Designing a nanobody against ribosomal protein cS23

The site on the eukaryotic small ribosomal subunit protein cS23 poses a problem of mixed chemistry. It is a largely helical surface where tryptophans and aliphatic side chains lie among asparagines and acidic residues. A binder has to cover the greasy parts without stripping water from polar groups and leaving them with no partner.

Target sequence: MQKFVWKVVCLENKIAICLDQQLADKTSPVTEYFFWPQSDAWDELNKLLESKPWITLSNRIFVLNILTDLINYWDEKKSFDQSDWPLLKEKFPDVVFIYIK

Starting nanobody, 124 residues: QVQLVESGGGLVQAGGSLKVSCAASGRAFKRLPMAWFRQAPGKEREFVSGIQVLGQTSYADSVKGRFTISRDNTKNTVSLQMDSLKPEDTAVYYCAALLVTYLDIRDPENMNYWGQGTQVTVSS

Predicted starting complex, target first:
């Protein structure tokens, strides 16, 4: 079964999002980073995942649902501050959050 | 932050067809699971049809084969084509949107945004 991990860099007034694939003992990039909301990361990531035939439909739906919920939540909050960390980990346990600021 | 506006309701004879549409405001539409619910006088609001972000559809048993849900992300609309209409389809039809993809789209308590509704009346 394929295993994918969303990585999200939490920045001031934006997030950067990419997908990695876990292969055996290591991860490798599936996508580059895309920004939200100044760029349309959802649309870019959706198109890229559709273009990769080795990703099964069920896995694509699964990872896109997580991305969708994440971006919709960001759009309601408008920021992911360090104080949000406990709730973010609870709501998105399968997402790796990286806080730089 | 999402506003939903239904249109296309009206009076139609049994056996006829009608298309109701829901226009969504905002850039979030393409990321929202969308659903139609209906409520007849004296009854509880009930699920009619839903469509997921990637287009997977579901239908209440009472409308399966007669109703077709679709979405158009370029026009920010979701539509319900209703064929072979029956008097028991008479109701106010509500468009609804869900923010959380893992919640049950059939449950009205899970919906985050609602339209104001459009009346559909099917005469004998």
């Amino acid at each position: 079964m394929q295993k994918f991990v969303w990585k999200v860099v939490c920045l001031e007034n934006k997030i950067a999002i990419c997908l990695d694939q876990q292969l055996a003992d290591k991860t490798s990039p599936v996508t580059e980073y895309f920004f939200w909301p100044q760029s349309d990361a959802w649309d870019e990531l959706n198109k890229l995942l559709e273009s990769k035939p080795w990703i099964t439909l069920s896995n694509r739906i699964f990872v896109l649902n997580i991305l969708t919920d994440l971006i919709n939540y960001w759009d309601e909050k408008k920021s992911f501050d360090q104080s949000d960390w406990p709730l973010l980990k609870e709501k998105f346990p399968d997402v790796v959050f990286i806080y730089i600021k | 932050q999402v506003q939903l506006v239904e249109s296309g309701g009206g009076l139609v004879q049994a056996g006829g067809s009608l298309k109701v549409s829901c226009a969504a405001s905002g850039r979030a539409f393409k990321r929202l699971p969308m659903a139609w619910f209906r409520q007849a006088p004296g009854k509880e609001r009930e699920f009619v049809s839903g469509i997921q972000v990637l287009g997977q559809t579901s239908y209440a048993d009472s409308v399966k084969g007669r109703f077709t849900i679709s979405r158009d992300n370029t026009k920010n609309t979701v539509s319900l084509q209703m064929d072979s209409l029956k008097p028991e389809d008479t109701a106010v039809y509500y468009c609804a949107a869900l923010l959380v993809t893992y919640l049950d789209i059939r449950d009205p308590e899970n919906m985050n945004y609602w339209g104001q509704g459009t009346q559909v009346t099917v005469s004998s």

All structures and binding changes described here are computed predictions, and none has been measured. Residues are numbered sequentially along each chain, with no antibody numbering scheme.

In the starting model, all three binder loops reach the target. From CDR1, K30 lies against the target's W42 and pairs with its D43, while R31 reaches the target's W36, W42, I71, N72 and D75. From CDR2, V53 rests on the target's W42, and L54 on its I61 and L64. From CDR3, T101 sits against the target's N65, T68 and D69, L99 against its N72 and E76, and Y113 hydrogen bonds to that same E76.

Each trial makes one or more swaps in the reference, meaning the best design so far. At first, that is the starting nanobody.

Trial 1. Y102->I is predicted to bind far more weakly than the reference. The binder's Y102, in CDR3, only grazes the target's D69, yet with isoleucine there the model cannot place the nanobody with confidence. So light a contact does not explain so large a loss. The ring may help shape the loop, or a β-branched residue may suit this backbone poorly. The swap is dropped.

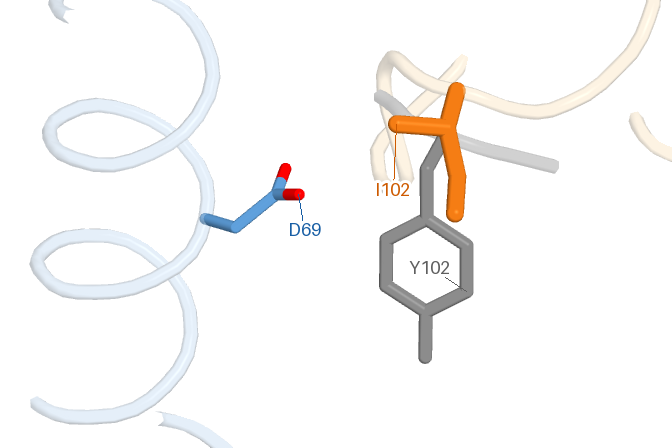
Y102->I beside the target's D69, with the old side chain in gray, the new one in orange and target residues in blue. Dashes in these pictures mark polar contacts in a single prediction; the text goes by what most predictions agree on, which may be fewer bonds.

Trial 2. L32->M/Y113->D makes the binder a worse partner in the prediction. L32 in CDR1 brushes the target's N72, and Y113 in CDR3 hydrogen bonds to the target's E76. The variant has no reliable pose. Aspartate would plausibly lose that bond and bring a negative charge near the glutamate, but its effect cannot be separated from the methionine's. Neither swap is kept.

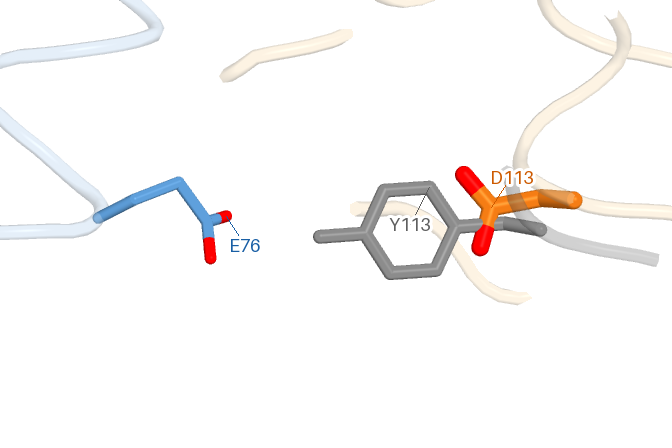
Y113->D shown with the target's E76.

Trial 3. The modelled complex suggests that R31->Y leaves binding about the same. The CDR1 arginine lies against the target's W36, W42 and I71, hydrogen bonds to N72 through both side chain and backbone, and forms a salt bridge with D75. Tyrosine keeps the nonpolar contacts and the backbone bond. It gives up the salt bridge and the side-chain bond to N72, but gains a hydrogen bond to the target's D40.

Elsewhere, the binder's K30 loses the target's W42 and D43, L99 loses its backbone bond to the target's N72, and L54 gains contact with W42. Gains and losses appear to balance, perhaps because a ring covers this patch as well as arginine's flat end does. R31 stays.

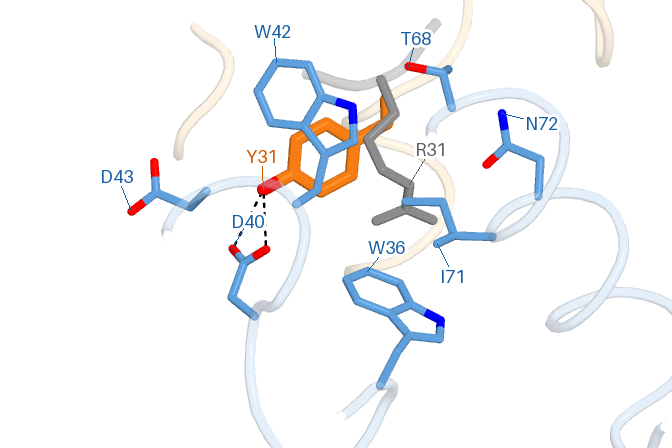
R31->Y among the target's W36, D40, W42, D43, T68, I71 and N72.

Trial 4. For L99->M, predicted affinity is essentially flat. At this CDR3 position, both leucine and methionine rest against the target's N72 and E76, and both make a backbone hydrogen bond to N72. Trading one nonpolar chain for another seems to offer these polar neighbours nothing new. The reference is unchanged.

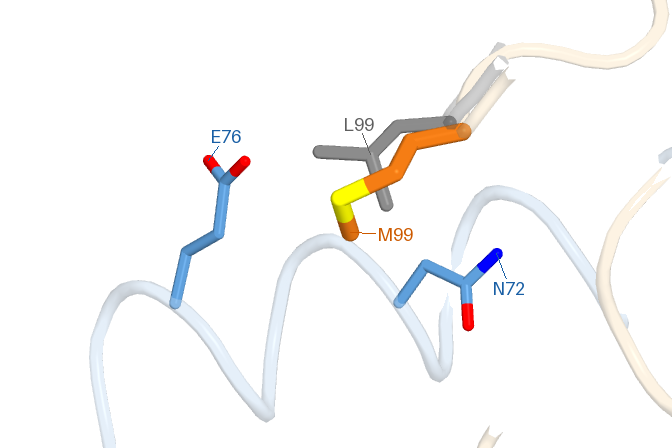
L99->M next to the target's N72 and E76.

Trial 5. With L32->R/T101->D, predicted binding suffers badly. L32 has only its faint contact with the target's N72, whereas T101 in CDR3 is closely engaged. It nestles against the target's N65, T68 and D69, and hydrogen bonds to the backbone of N65. Its side chain and backbone also both bond to D69. No dependable pose emerges for the variant. An aspartate facing D69 would be expected to repel it, although the long, charged arginine at 32 may contribute too. Both swaps are discarded.

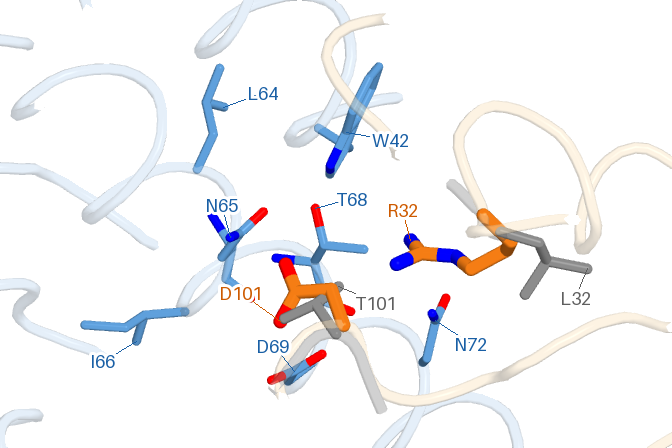
T101->D and L32->R laid onto the reference pose, with the target's W42, L64, N65, I66, T68, D69 and N72.

Trial 6. L99->R improves the computed affinity for the target. The backbone hydrogen bond to the target's N72 survives, and leucine's simple contact with N72 and E76 gives way to a salt bridge with E76. Since methionine made no real difference here, the likely source of the gain is a positive charge on a chain long enough to reach the carboxylate. This design becomes the reference, and R99 is carried forward.

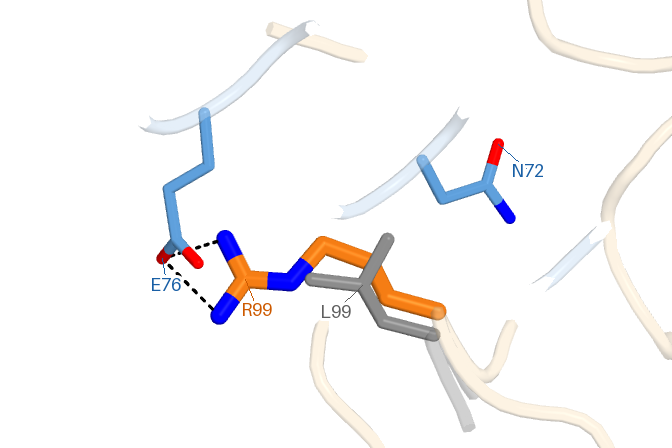
L99->R with the target's N72 and E76.

Trial 7. L54->Y/Y102->I is predicted to bind more weakly than the new reference. In CDR2, leucine touches the target's I61 and L64. Tyrosine leaves I61, keeps L64, reaches W42 and N46, and hydrogen bonds to N46 and T68. In CDR3, Y102 rests against the target's D69 in this reference, while isoleucine hardly reaches it. Given trial 1, the isoleucine is the likelier cause of the loss, and this pair cannot show what Y54 does alone. The variant is set aside.

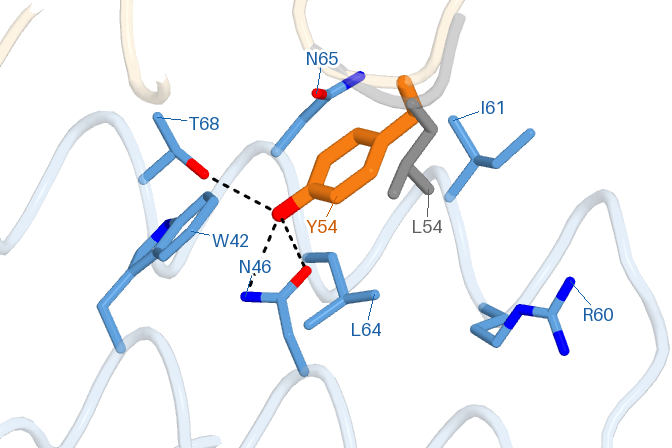
L54->Y surrounded by the target's W42, N46, R60, I61, L64, N65 and T68.

Trial 8. P33->G/Y102->I makes for a much poorer binder in the model. Position 33, in CDR1, has no lasting contact with the target as either proline or glycine, so any effect is presumably indirect, through backbone flexibility. At 102, isoleucine again keeps only a trace of the tyrosine's contact with the target's D69. That swap could account for the result without any harm from the glycine, but the two are confounded here. The reference stands.

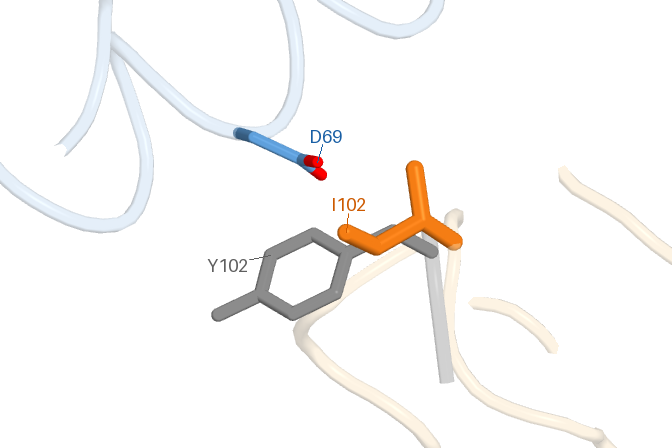
Y102->I and the target's D69.

Trial 9. The modelling suggests that R31->I/L54->K loosens binding greatly. With no trustworthy pose, only the old contacts can guide us. Isoleucine is probably too short to span the target's W36, W42 and I71 as R31 does, and its side chain cannot bond to N72 or D75. Lysine at 54 would put a charge where leucine meets the target's nonpolar I61 and L64. Either could be costly, and neither is kept.

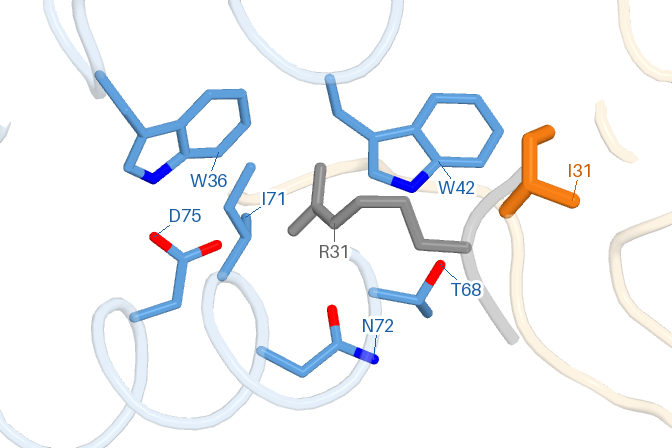
R31->I laid onto the reference pose, with the target's W36, W42, T68, I71, N72 and D75.

Trial 10. For Y102->I alone, now in the design carrying R99, predicted affinity is sharply down. The tyrosine's contact with the target's D69 dwindles to a graze. This swap is therefore enough to produce a loss as large as that in trial 8. The milder loss in trial 7 hints that Y54 offsets part of the damage. Y102 stays.

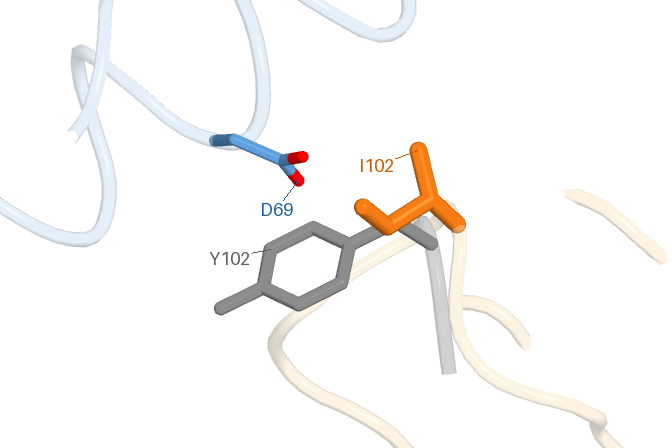
Y102->I on its own, near the target's D69.

Trial 11. With T101->N, binding is expected to suffer severely. In the reference, the threonine fits against the target's N65, T68 and D69, bonding to D69 through both side chain and backbone. The asparagine variant cannot be placed with any certainty. Asparagine can also donate hydrogen bonds, so polarity alone seems insufficient. The position probably needs threonine's compact shape and the exact placement of its hydroxyl. The swap is rejected.

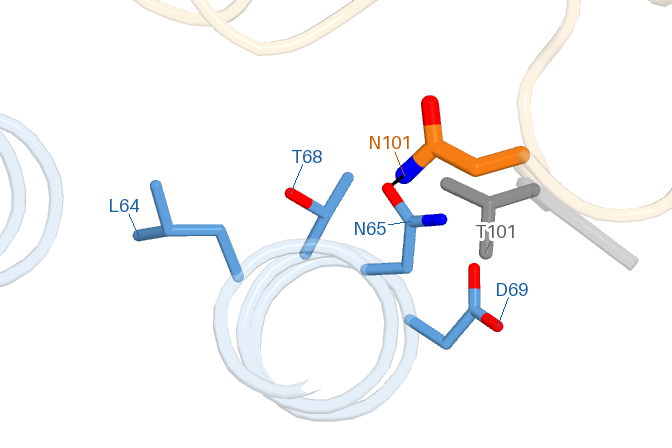
T101->N with the target's L64, N65, T68 and D69.

Trial 12. T101->Y greatly worsens the computed affinity, and again no convincing pose is found. Tyrosine has a hydroxyl, but holds it at the far end of a ring, unlikely to replace threonine's short-range bond to the target's D69. Its bulk may also crowd the helix at N65 and T68. A snug site would fit the results for aspartate, asparagine and tyrosine alike. T101 remains.

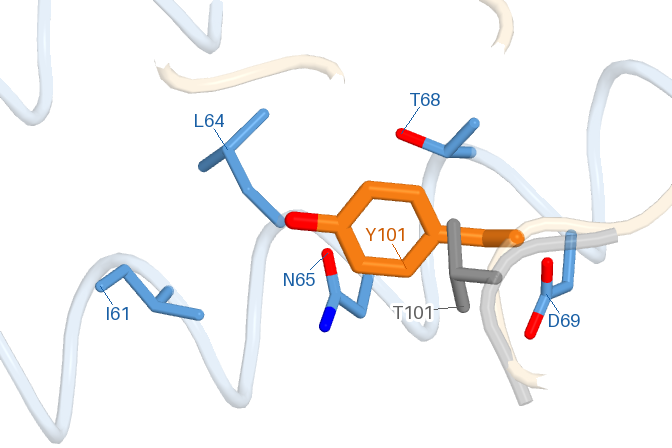
T101->Y laid onto the reference pose, with the target's I61, L64, N65, T68 and D69.

Trial 13. R31->P is predicted to be much weaker than the reference, and the model settles on no clear pose. Proline lacks the reach to cover the target's W36, W42 and I71 or to meet D75. It also has no backbone NH and restricts the loop's shape, which could disrupt the backbone bond to the target's N72 that arginine and tyrosine both make. The arginine is retained.

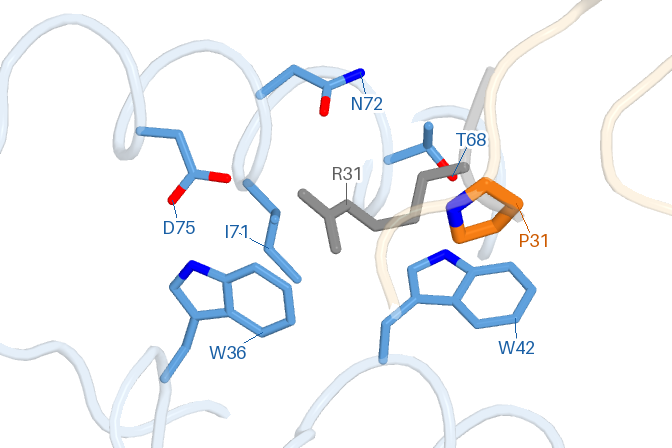
R31->P amid the target's W36, W42, T68, I71, N72 and D75.

Trial 14. A28->T/Y102->L makes the nanobody bind far worse in the prediction. A28 in CDR1 has no persistent target contact, Y102 leans on the target's D69, and the variant's pose is uncertain. Suspicion falls on position 102, though the threonine is not tested alone. If leucine is responsible, β-branching cannot be the whole problem with isoleucine, because leucine branches further out. Both swaps are dropped.

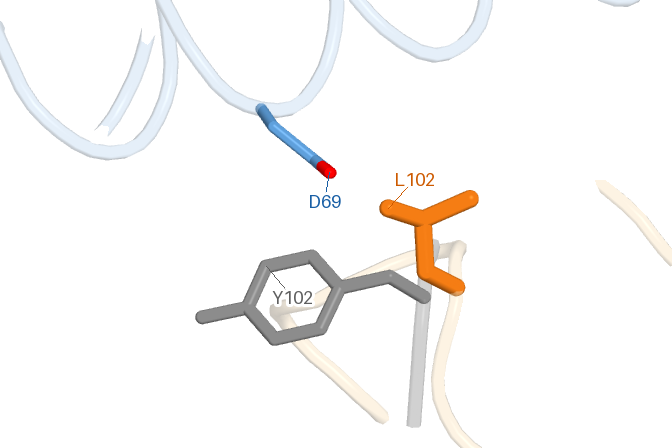
Y102->L beside the target's D69.

Trial 15. The model suggests that Q56->L/Y102->H loosens binding substantially. In the reference, Q56 in CDR2 touches the target's I61, and Y102 touches its D69. On paper, leucine suits a nonpolar neighbour and histidine preserves a ring, yet the variant has no reliable pose. The old contacts do not explain this well or tell us which swap is responsible. The reference holds.

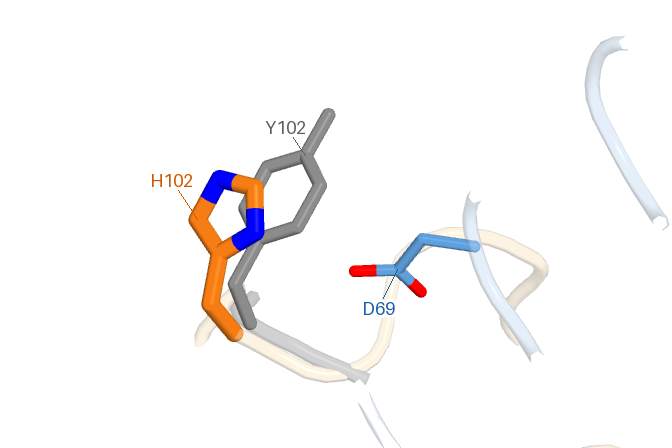
Y102->H shown with the target's D69.

Trial 16. For P33->G/L54->Y, predicted affinity is up. Position 33 still makes no stable contact with the target. At 54, tyrosine trades leucine's contact with the target's I61 for W42 and N46, keeps L64, and hydrogen bonds to N46. A ring with a polar tip suits this boundary between greasy and polar surface, and the result agrees with the hint from trials 7 and 10. Still, neither swap is tested alone, so the gain belongs to the pair. Both are carried forward in the new reference.

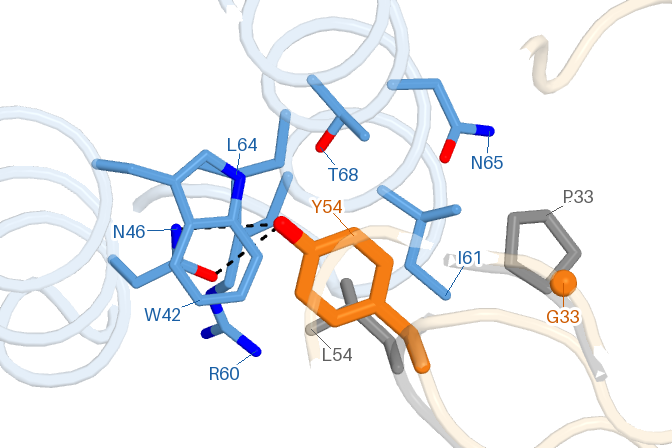
L54->Y and P33->G, with the target's W42, N46, R60, I61, L64, N65 and T68.

Trial 17. With R31->K/Y102->W, modelled binding falls steeply and no secure pose is found. Lysine keeps the positive charge but lacks arginine's flat guanidinium group, which suits tryptophan neighbours such as the target's W36 and W42 and can bond to both N72 and D75. Tryptophan keeps an aromatic ring near the target's D69, but is bulkier than tyrosine and has no hydroxyl. Either conservative-looking swap could be at fault, and neither is kept.

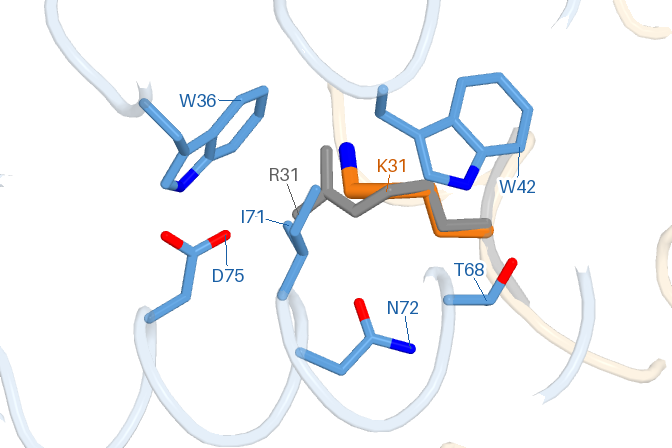
R31->K with the target's W36, W42, T68, I71, N72 and D75.

The best design overall is the one from trial 16, which carries P33->G/L54->Y/L99->R. It is predicted to bind far better than the starting nanobody, and its interface is modelled with confidence.

Final sequence: QVQLVESGGGLVQAGGSLKVSCAASGRAFKRLGMAWFRQAPGKEREFVSGIQVYGQTSYADSVKGRFTISRDNTKNTVSLQMDSLKPEDTAVYYCAALRVTYLDIRDPENMNYWGQGTQVTVSS

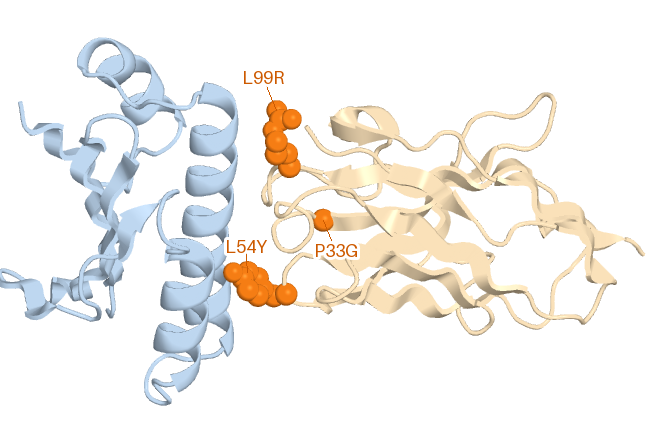
The whole final complex, with the target in pale blue, the binder in pale orange and the side chains that differ from the start as orange spheres.

For this target, the predictions favor a binder that meets its acidic residues with positive charge and covers its tryptophans with long or flat side chains. In CDR1, K30 pairs with the target's D40 and D43 and lies against W42. R31 spans the target's W36, W42 and I71 while bonding to N72 and D75, and tyrosine is the only substitute tried there that holds level. In CDR2, they favor Y54, alongside G33 in CDR1, with the ring against the target's W42 and L64 and a hydrogen bond to N46.

In CDR3, they favor arginine at 99 over a nonpolar chain, for its salt bridge to the target's E76. They also favor compact threonine at 101, bonded to the target's D69, and tyrosine at 102, which seems to matter more than its modest contact with D69 would suggest.

The clearest things to avoid are proline at 31, asparagine or tyrosine at 101, and isoleucine at 102, each predicted to weaken binding greatly on its own. Aspartate facing the target's D69 or E76, isoleucine or lysine at 31, lysine at 54, and leucine, histidine or tryptophan at 102 also look unfavorable, though that evidence comes only from paired swaps.